The binder covered a mostly helical surface of a bacterial transposase, where hydrophobic side chains lay beside a run of acidic residues and a short loop. The binder was an antibody Fv, and its heavy and light chains are called HC and LC here.

Target sequence: MAKRNSKTAAQQCRYYEVDNIFVYMVETYINGNFETFRRLYHELNKDARRDFMDFLLSEVEPTYWREILKQII

Starting design: VH: QVQLVQSGAEVKKPGASVKVSCKASGYTHDDYYVNWVRQAPRQGLEWMGMIFVGSGNTRYAQKFKDRVTMTRDTSTSTVYMELSSLRSEDTAVYYCARNQPNSFFIVPAGYWGQGTLVTVSS VL: DIVMTQTPLSLSVTPGQPASISCRSSESLLNRFGLTLLYWYLHKPGQPPQLLIYLASNRASGVPDRFSGSGSGTDFTLKISRVEAEDVGVYYCMQSLSEPYTFGGGTKVEIK

Predicted structure:
């Protein structure tokens, strides 16, 4: 089990065997798996978390931003 | 049901300005983008810019940056596109288009207004 | 600016037959997050454009399953498995990877 702040996006893709970890994280949220979503986010290192925020703000509908951010706190 | 209703056709002289409105109904939240796209006669589609209705923040295509202003009025769910210093080559149908409703990922220009013909002639 | 090139410019199709439209971009449309920012629109006579396909391969809500999008990088294809009379119009690809957003020149589809 990976510790917090430990993975790049690429490392997490390999660990979970997915092509795109940010899409996988968002799909986990959509499916109601909030605990898994929070775990995926907190395993990412600081740079990858920053990249996830850029992804969220550029690719995900704004109506979801507040709700997704609430899961991270 | 979401609808985008644009203002009526306009005839303008060179050097004038035009302001086209685009009123949204059916959804009342302000968290969406509106893009403006035009089509000149016998031409393809040309993106002019966009506005985020919630904040009023705008992004303009460089070609139009000095002549276009996009604004919104959240109390009436209406966005406006104003194009100044009109020339004959600005004759076109002007469309507003919002991001696709009920999509999780942003899909720009997913739903379109009926279009507004602007004719610029001397 | 990213240039979007469509072929063919026009297509005349017997009803019930397949049609295929190509779109090529001057640079890859794959963004740094792994999304391909390519969209297909149909502009029917007397109507505004309508979205058919988003993110290269996803059908928009209400679009019949005879429409499919494929491709990656710089080469994209829209296929109509069985062309119907209501499919007549001009098809456009568009990219949103970089501003200005740009459209292909269009492919006119008509029935023989």
């Amino acid at each position: 089990m990976a510790k917090r702040n430990s993975k790049t996006a690429a490392q997490q893709c390999r660990y979970y065997e997915v092509d795109n970890i940010f899409v996988y994280m968002v799909e986990t949220y959509i499916n109601g798996n909030f605990e898994t979503f929070r775990r995926l986010y907190h395993e990412l290192n600081k740079d990858a978390r920053r990249d996830f925020m850029d992804f969220l703000l550029s690719e995900v509908e704004p109506t979801y931003w507040r709700e997704i951010l609430k899961q991270i706190i | 049901q979401v609808q985008l209703v644009q203002s009526g056709a306009e005839v303008k002289k060179p050097g004038a300005s035009v302001k086209v409105s685009c009123k949204a109904s059916g959804y009342t939240h302000d968290d969406y983008y509106v893009n403006w796209v035009r089509q000149a006669p016998r031409q393809g589609l040309e993106w002019m810019g966009m506005i985020f209705v919630g904040s009023g923040n705008t992004r303009y295509a460089q070609k139009f940056k000095d002549r276009v202003t996009m604004t919104r009025d959240t109390s009436t769910s209406t966005v406006y596109m104003e194009l100044s210093s009109l020339r004959s080559e600005d004759t076109a149908v002007y469309y507003c288009a919002r991001n696709q409703p009920n999509s999780f990922f942003i899909v720009p220009a997913g739903y379109w207004g009926q279009g507004t013909l602007v004719t610029v002639s001397s | 600016d990213i240039v979007m090139t469509q072929t063919p410019l026009s297509l005349s199709v017997t009803p019930g037959q397949p049609a295929s439209i190509s779109c090529r971009s001057s640079e890859s449309l794959l963004n740094r997050f792994g999304l391909t920012l390519l969209y297909w629109y149909l502009h029917k006579p007397g109507q505004p454009p309508q979205l058919l396909i988003y993110l290269a391969s996803n059908r928009a809500s209400g679009v019949p399953d005879r429409f499919s999008g494929s491709g990656s990088g710089t080469d994209f294809t829209l296929k109509i498995s069985r062309v119907e009379a209501e499919d007549v119009g001009v098809y456009y690809c568009m990219q949103s990877l970089s501003e200005p957003y740009t459209f292909g020149g269009g492919t006119k589809v008509e029935i023989k």

Numbering is sequential along each chain shown and follows no antibody convention. All structures and binding effects described here came from computation, not measurement. Each mutant was built on the best design so far, the incumbent, and compared with it.

## Mutant 1: LC N31H

LC Asn31, in CDR-L1, formed a hydrogen bond with target Glu59. Swapping in histidine was predicted to leave a far weaker binder, and the starting design stayed the incumbent. The mutant could not be placed reliably on the target, so its contacts were unknown. The bulkier ring may have been unable to reproduce the amide's hydrogen bond geometry.

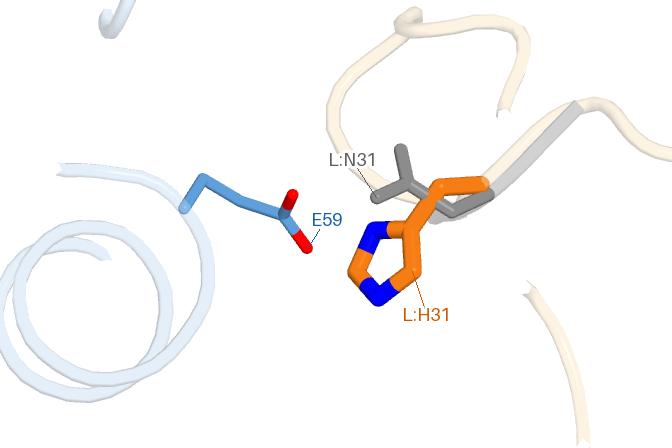
LC N31H is overlaid on the earlier pose near target Glu59, with the old side chain gray, the new one orange and the target blue. Dashes in these pictures mark polar contacts in a single prediction; a bond that most other predictions lack is treated as absent in the text.

## Mutant 2: HC F104N

HC Phe104, in CDR-H3, lay against target Val26, Ile30, Val60, Tyr64 and Ile68, and its backbone hydrogen-bonded to that of Glu61. For the complex, F104N was computed to be a strongly affinity-reducing change. No dependable binding arrangement emerged. A small polar amide was probably a poor substitute for an aromatic ring on this hydrophobic patch.

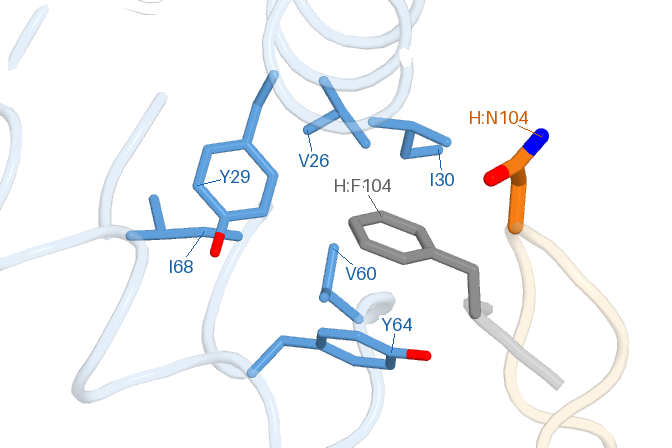
HC F104N is overlaid on the earlier pose among target Val26, Ile30, Val60, Tyr64 and Ile68.

## Mutant 3: HC F105I

The neighboring HC Phe105 touched target Val23, Phe55, Glu59 and Val60. With F105I, the binder was expected to bind far more avidly, and it became the incumbent. Ile105 kept only Phe55, while HC Phe104 gained target Val23 and Glu27 and lost Val60. The smaller side chain may have let its neighbor settle better against the helix, a reminder to look beyond the edited residue.

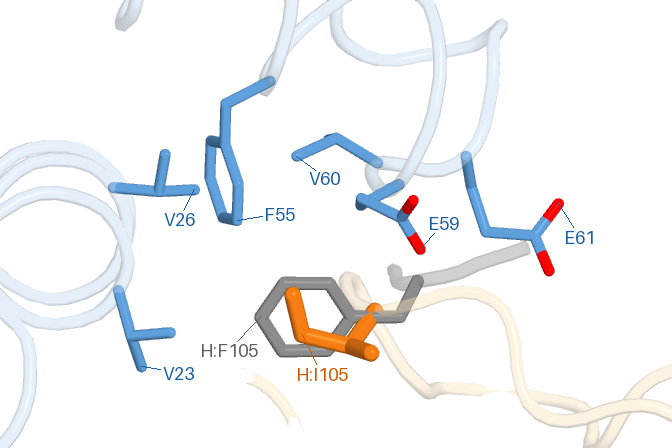
HC F105I is shown with target Val23, Phe55, Glu59 and Val60.

## Mutant 4: HC Q100I

HC Gln100, also in CDR-H3, only grazed target Glu61. Benchmarked against the incumbent, the Q100I mutant ranked lower for predicted binding. Isoleucine made the same marginal contact, so the contacts did not explain the loss.

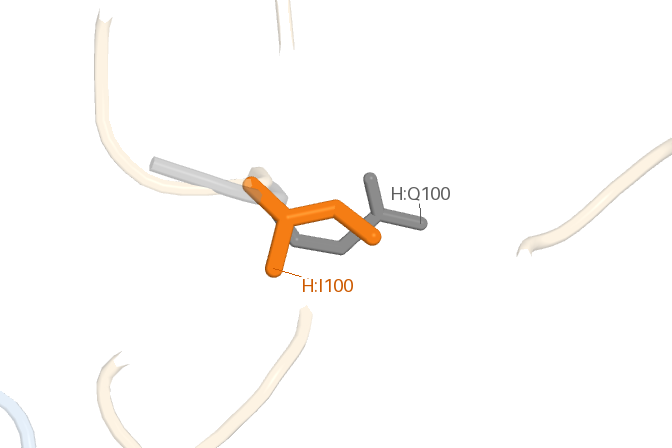
HC Q100I is shown with no target residue near enough to draw.

## Mutant 5: HC F52L

HC Phe52, in CDR-H2, had touched target Pro62 at the start but had no stable contact in the incumbent. Given F52L, binding was expected to improve, and the edit was carried forward with F105I. Leu52 rested against target Pro62 and Trp65, and HC Tyr33 regained contact with Pro62. Leucine probably fitted this nonpolar spot more easily than the rigid ring.

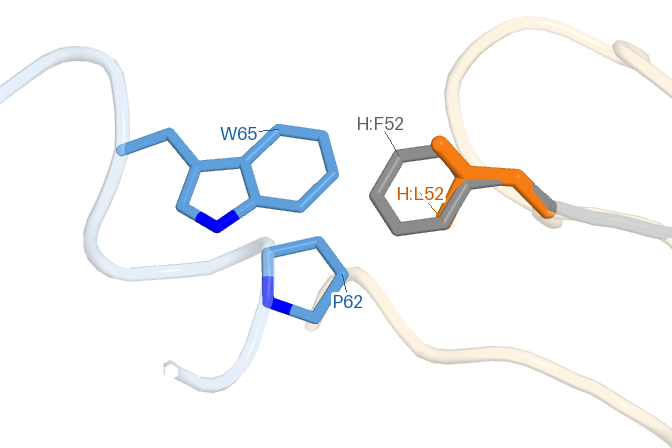
HC F52L is shown by target Pro62 and Trp65, with the old binder overlaid on the new pose.

## Mutant 6: HC D31G

HC Asp31, in CDR-H1, touched target Pro62 and shared a backbone hydrogen bond with Thr63. Swapping in glycine gave a weaker predicted binder. Gly31 merely brushed the target, HC Tyr33 lost target Pro62, and HC Leu52 lost target Trp65. Glycine's flexibility may have loosened the loop, since even a backbone bond can depend on the side chain.

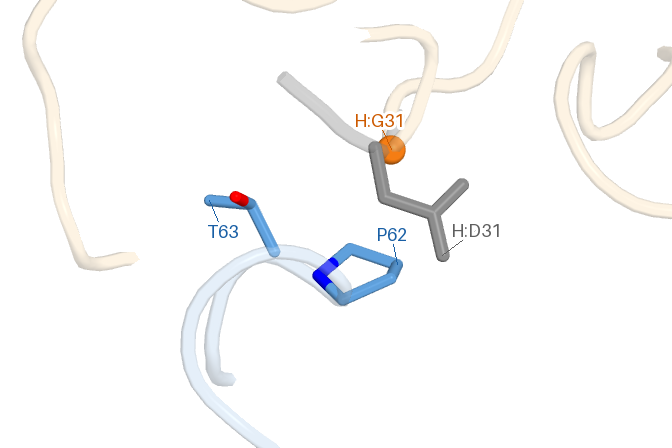
HC D31G is shown beside target Pro62 and Thr63.

## Mutant 7: LC N31H

LC Asn31 still hydrogen-bonded to target Glu59 when N31H was tried on the HC F52L+F105I incumbent. In this complex too, the change sharply reduced computed affinity. Again no reliable pose was found, suggesting that the HC edits had not relieved the need for asparagine here.

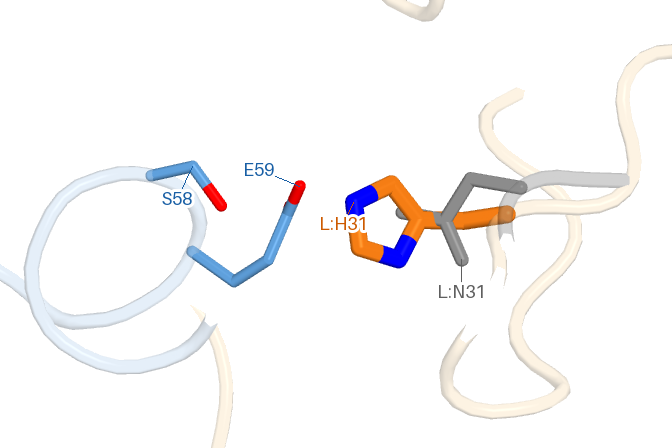
LC N31H is overlaid on the earlier pose near target Ser58 and Glu59.

## Mutant 8: HC D31Y

This edit put a large aromatic in place of HC Asp31, which met target Pro62 and the backbone of Thr63. The mutant was expected to bind less avidly than the incumbent. Tyr31 kept Pro62 but lost the backbone bond, and LC Arg32 lost its packing against target Asp54. As with glycine, the missing bond to Thr63 was a plausible cause.

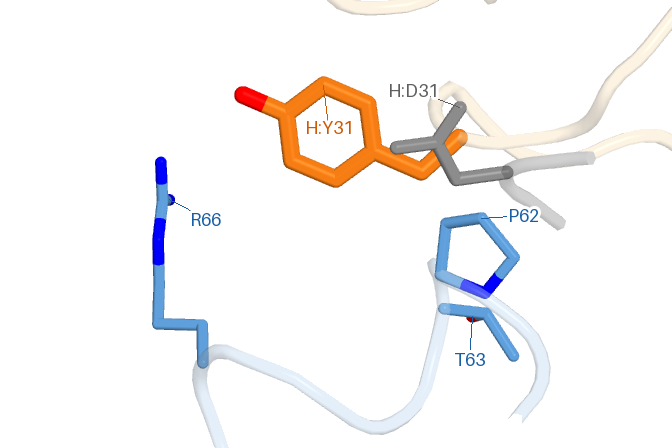
HC D31Y is shown with target Pro62, Thr63 and Arg66.

## Mutant 9: HC F104W

HC Phe104 now contacted target Val23, Val26, Glu27, Ile30 and Tyr64, with its backbone bonded to Glu61. Set against the incumbent, F104W ranked higher for predicted binding and was carried forward. Trp104 kept all these contacts and added target Phe55 and Val60, while HC Ile105 gave up Phe55. The broader indole ring probably covered the hydrophobic patch more completely.

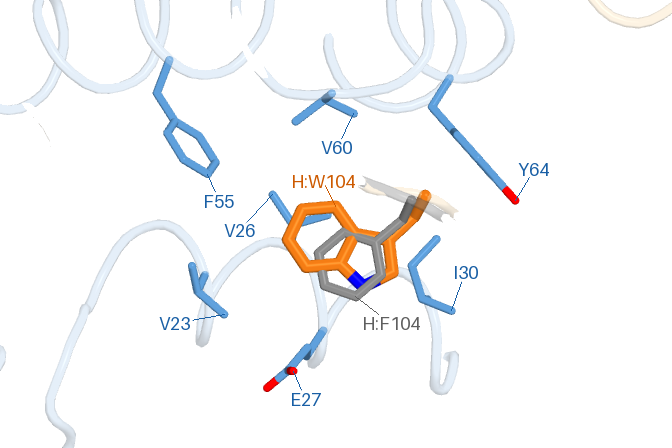
HC F104W is shown among target Val23, Val26, Glu27, Ile30, Phe55, Val60 and Tyr64.

## Mutant 10: HC W104R

HC Trp104 spanned that patch in the new incumbent. Given W104R, the expectation was diminished binding. Arg104 retained only target Ile30 and the backbone bond to Glu61, although HC Ile105 recovered target Phe55. Arginine formed no salt bridge with nearby acids, and its length apparently could not replace a broad nonpolar face.

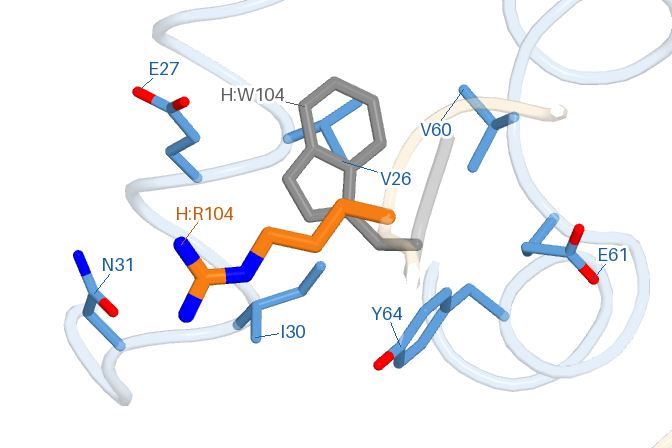
HC W104R is shown with target Val26, Glu27, Ile30, Val60, Glu61 and Tyr64.

## Mutant 11: HC W104I

W104I exchanged the same wide-reaching ring for a compact hydrophobic side chain. The swap was predicted to leave a weaker binder. Ile104 held the backbone bond to target Glu61 but otherwise reached only Val26 and Ile30, while HC Ile105 again picked up target Phe55. Hydrophobicity alone seemed insufficient: size and shape probably mattered too.

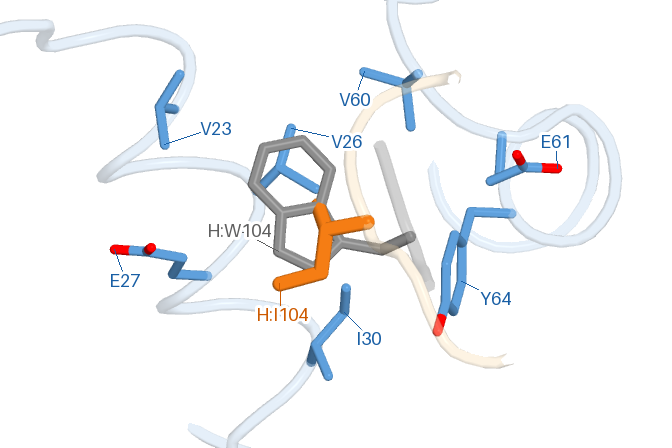
HC W104I is shown with target Val23, Val26, Ile30, Val60, Glu61 and Tyr64.

## Mutant 12: LC L35N

LC Leu35, in CDR-L1, leaned on target Glu59. In the modelled complex, L35N was a strongly affinity-reducing change. Asn35 only skimmed target Asn20, Val23, Phe55 and Glu59. An amide in these partly nonpolar surroundings probably gave up water without gaining a hydrogen bond in return.

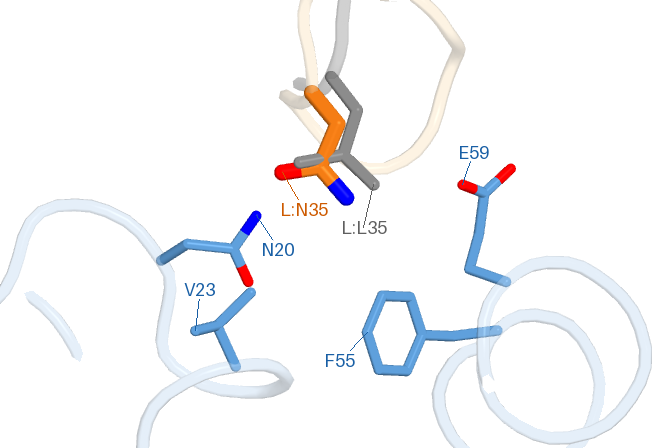
LC L35N is shown with target Asn20, Val23, Phe55 and Glu59.

## Mutant 13: HC N99Q

HC Asn99, in CDR-H3, lay against target Glu61 and hydrogen-bonded to it. With N99Q, the binder was predicted to hold the target less avidly. Gln99 still touched Glu61 but lost the bond, and HC Asp31 lost its packing against target Thr63. The extra methylene probably carried the amide out of position.

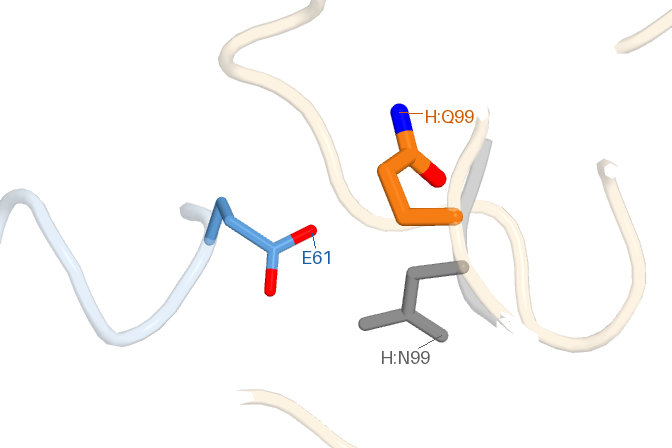
HC N99Q is shown beside target Glu61.

## Mutant 14: LC R32E

LC Arg32, in CDR-L1, formed salt bridges with target Asp51 and Asp54. Benchmarked against the incumbent, R32E ranked far lower for computed binding. Glu32 found no lasting contact, probably because the aspartates repelled it. Across the interface, HC Asp31 lost target Thr63 and HC Leu52 lost target Pro62, suggesting a wider shift in the pose.

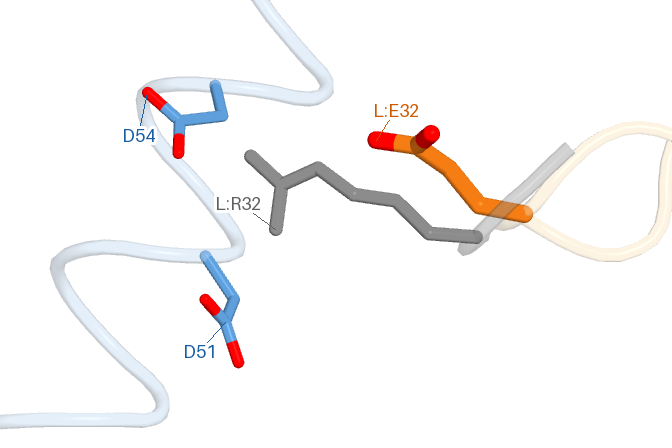
LC R32E is shown with target Asp51 and Asp54.

## Mutant 15: HC D31N

HC Asp31 rested on target Pro62 and Thr63, with a backbone bond to the latter. Given D31N, expected binding was essentially unaltered, and the incumbent stayed. Asn31 kept Pro62 and the backbone bond, trading its packing against Thr63 for another hydrogen bond to it. Taken with glycine and tyrosine, this suggested that shape and backbone placement mattered more than charge.

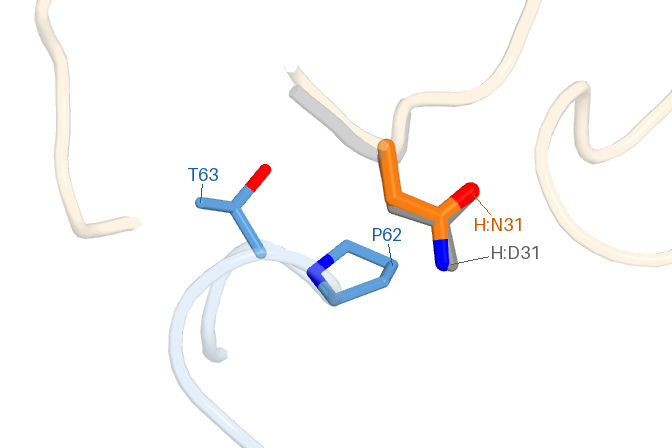
HC D31N is shown beside target Pro62 and Thr63.

## Mutant 16: LC L35F

LC Leu35 had target Glu59 as its only steady partner. Swapping in phenylalanine was predicted to leave an about equally good binder, so leucine remained. Phe35 touched target Val23 and Phe55 as well as Glu59, without evident benefit. Alongside the asparagine result, this implied that nonpolar character mattered more than added reach.

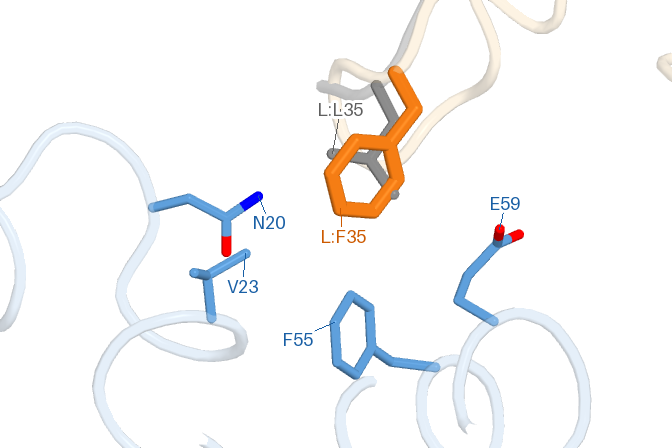
LC L35F is shown with target Asn20, Val23, Phe55 and Glu59.

## Mutant 17: LC R32Y

R32Y removed the positive charge that paired LC Arg32 with target Asp51 and Asp54. For the complex, this meant a large predicted drop in affinity. Tyr32 touched and hydrogen-bonded to Asp51 alone, and the same HC contacts disappeared as with R32E. A neutral hydrogen bond apparently could not replace the salt bridges.

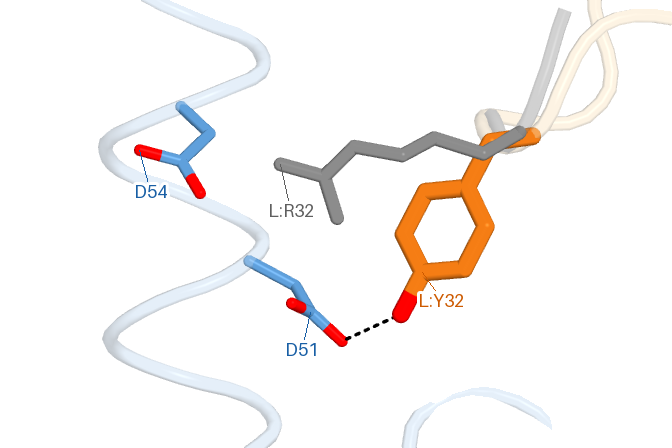
LC R32Y is shown with target Asp51 and Asp54.

## Mutant 18: HC N99Y

N99Y replaced the amide through which HC Asn99 bonded to target Glu61. The mutant was expected to bind less avidly than the incumbent. Tyr99 touched Glu61 without a hydrogen bond. HC Asp30 gained packing and a hydrogen bond with target Thr63, but HC Asp31 stopped packing there and HC Ile106 lost target Pro62. As with glutamine, losing the Glu61 bond was the likely cost.

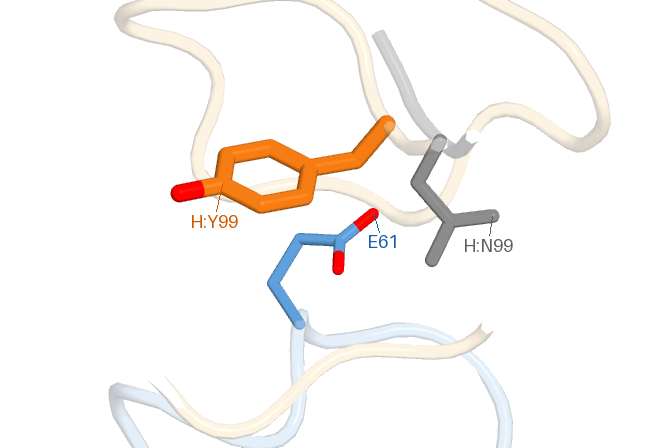
HC N99Y is shown beside target Glu61.

## The resulting design and what the target favored

The best design overall carried HC F52L+F104W+F105I. It ranked far above the start for predicted binding, and its interface was modelled with confidence.

Final design: VH: QVQLVQSGAEVKKPGASVKVSCKASGYTHDDYYVNWVRQAPRQGLEWMGMILVGSGNTRYAQKFKDRVTMTRDTSTSTVYMELSSLRSEDTAVYYCARNQPNSWIIVPAGYWGQGTLVTVSS VL: DIVMTQTPLSLSVTPGQPASISCRSSESLLNRFGLTLLYWYLHKPGQPPQLLIYLASNRASGVPDRFSGSGSGTDFTLKISRVEAEDVGVYYCMQSLSEPYTFGGGTKVEIK

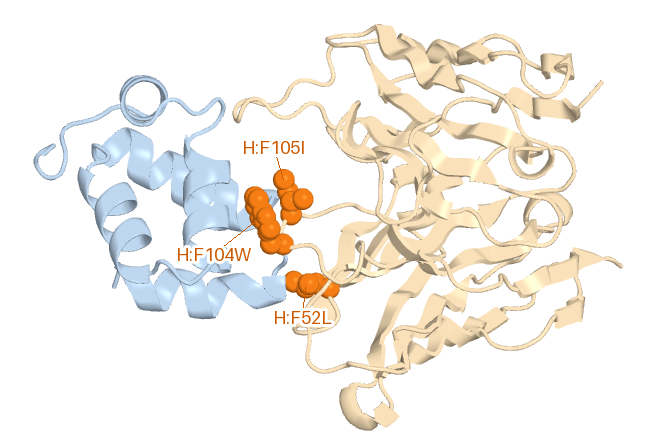
The whole final complex is shown with the target pale blue, the binder pale orange and the side chains that differ from the start as orange spheres.

The predictions favored a large aromatic at HC 104, with tryptophan the best of those tried, over the target's hydrophobic patch. Beside it at HC 105, isoleucine was preferred to phenylalanine, as was leucine at HC 52 against target Pro62 and Trp65. LC 35 did well with either leucine or phenylalanine.

On the acidic surface, they favored arginine at LC 32 for target Asp51 and Asp54, asparagine at LC 31 for target Glu59, and asparagine at HC 99 for target Glu61. Aspartate or asparagine at HC 31 preserved the backbone bond to target Thr63. HC Tyr33, HC Ile106 and LC Phe33 also lined the interface but were never varied.

The changes to avoid most, by these predictions, were losing the positive charge at LC 32, histidine at LC 31, and a small polar residue at HC 104 or LC 35. Larger side chains at HC 99, glycine or tyrosine at HC 31, isoleucine at HC 100, and arginine or isoleucine at HC 104 were also disfavored.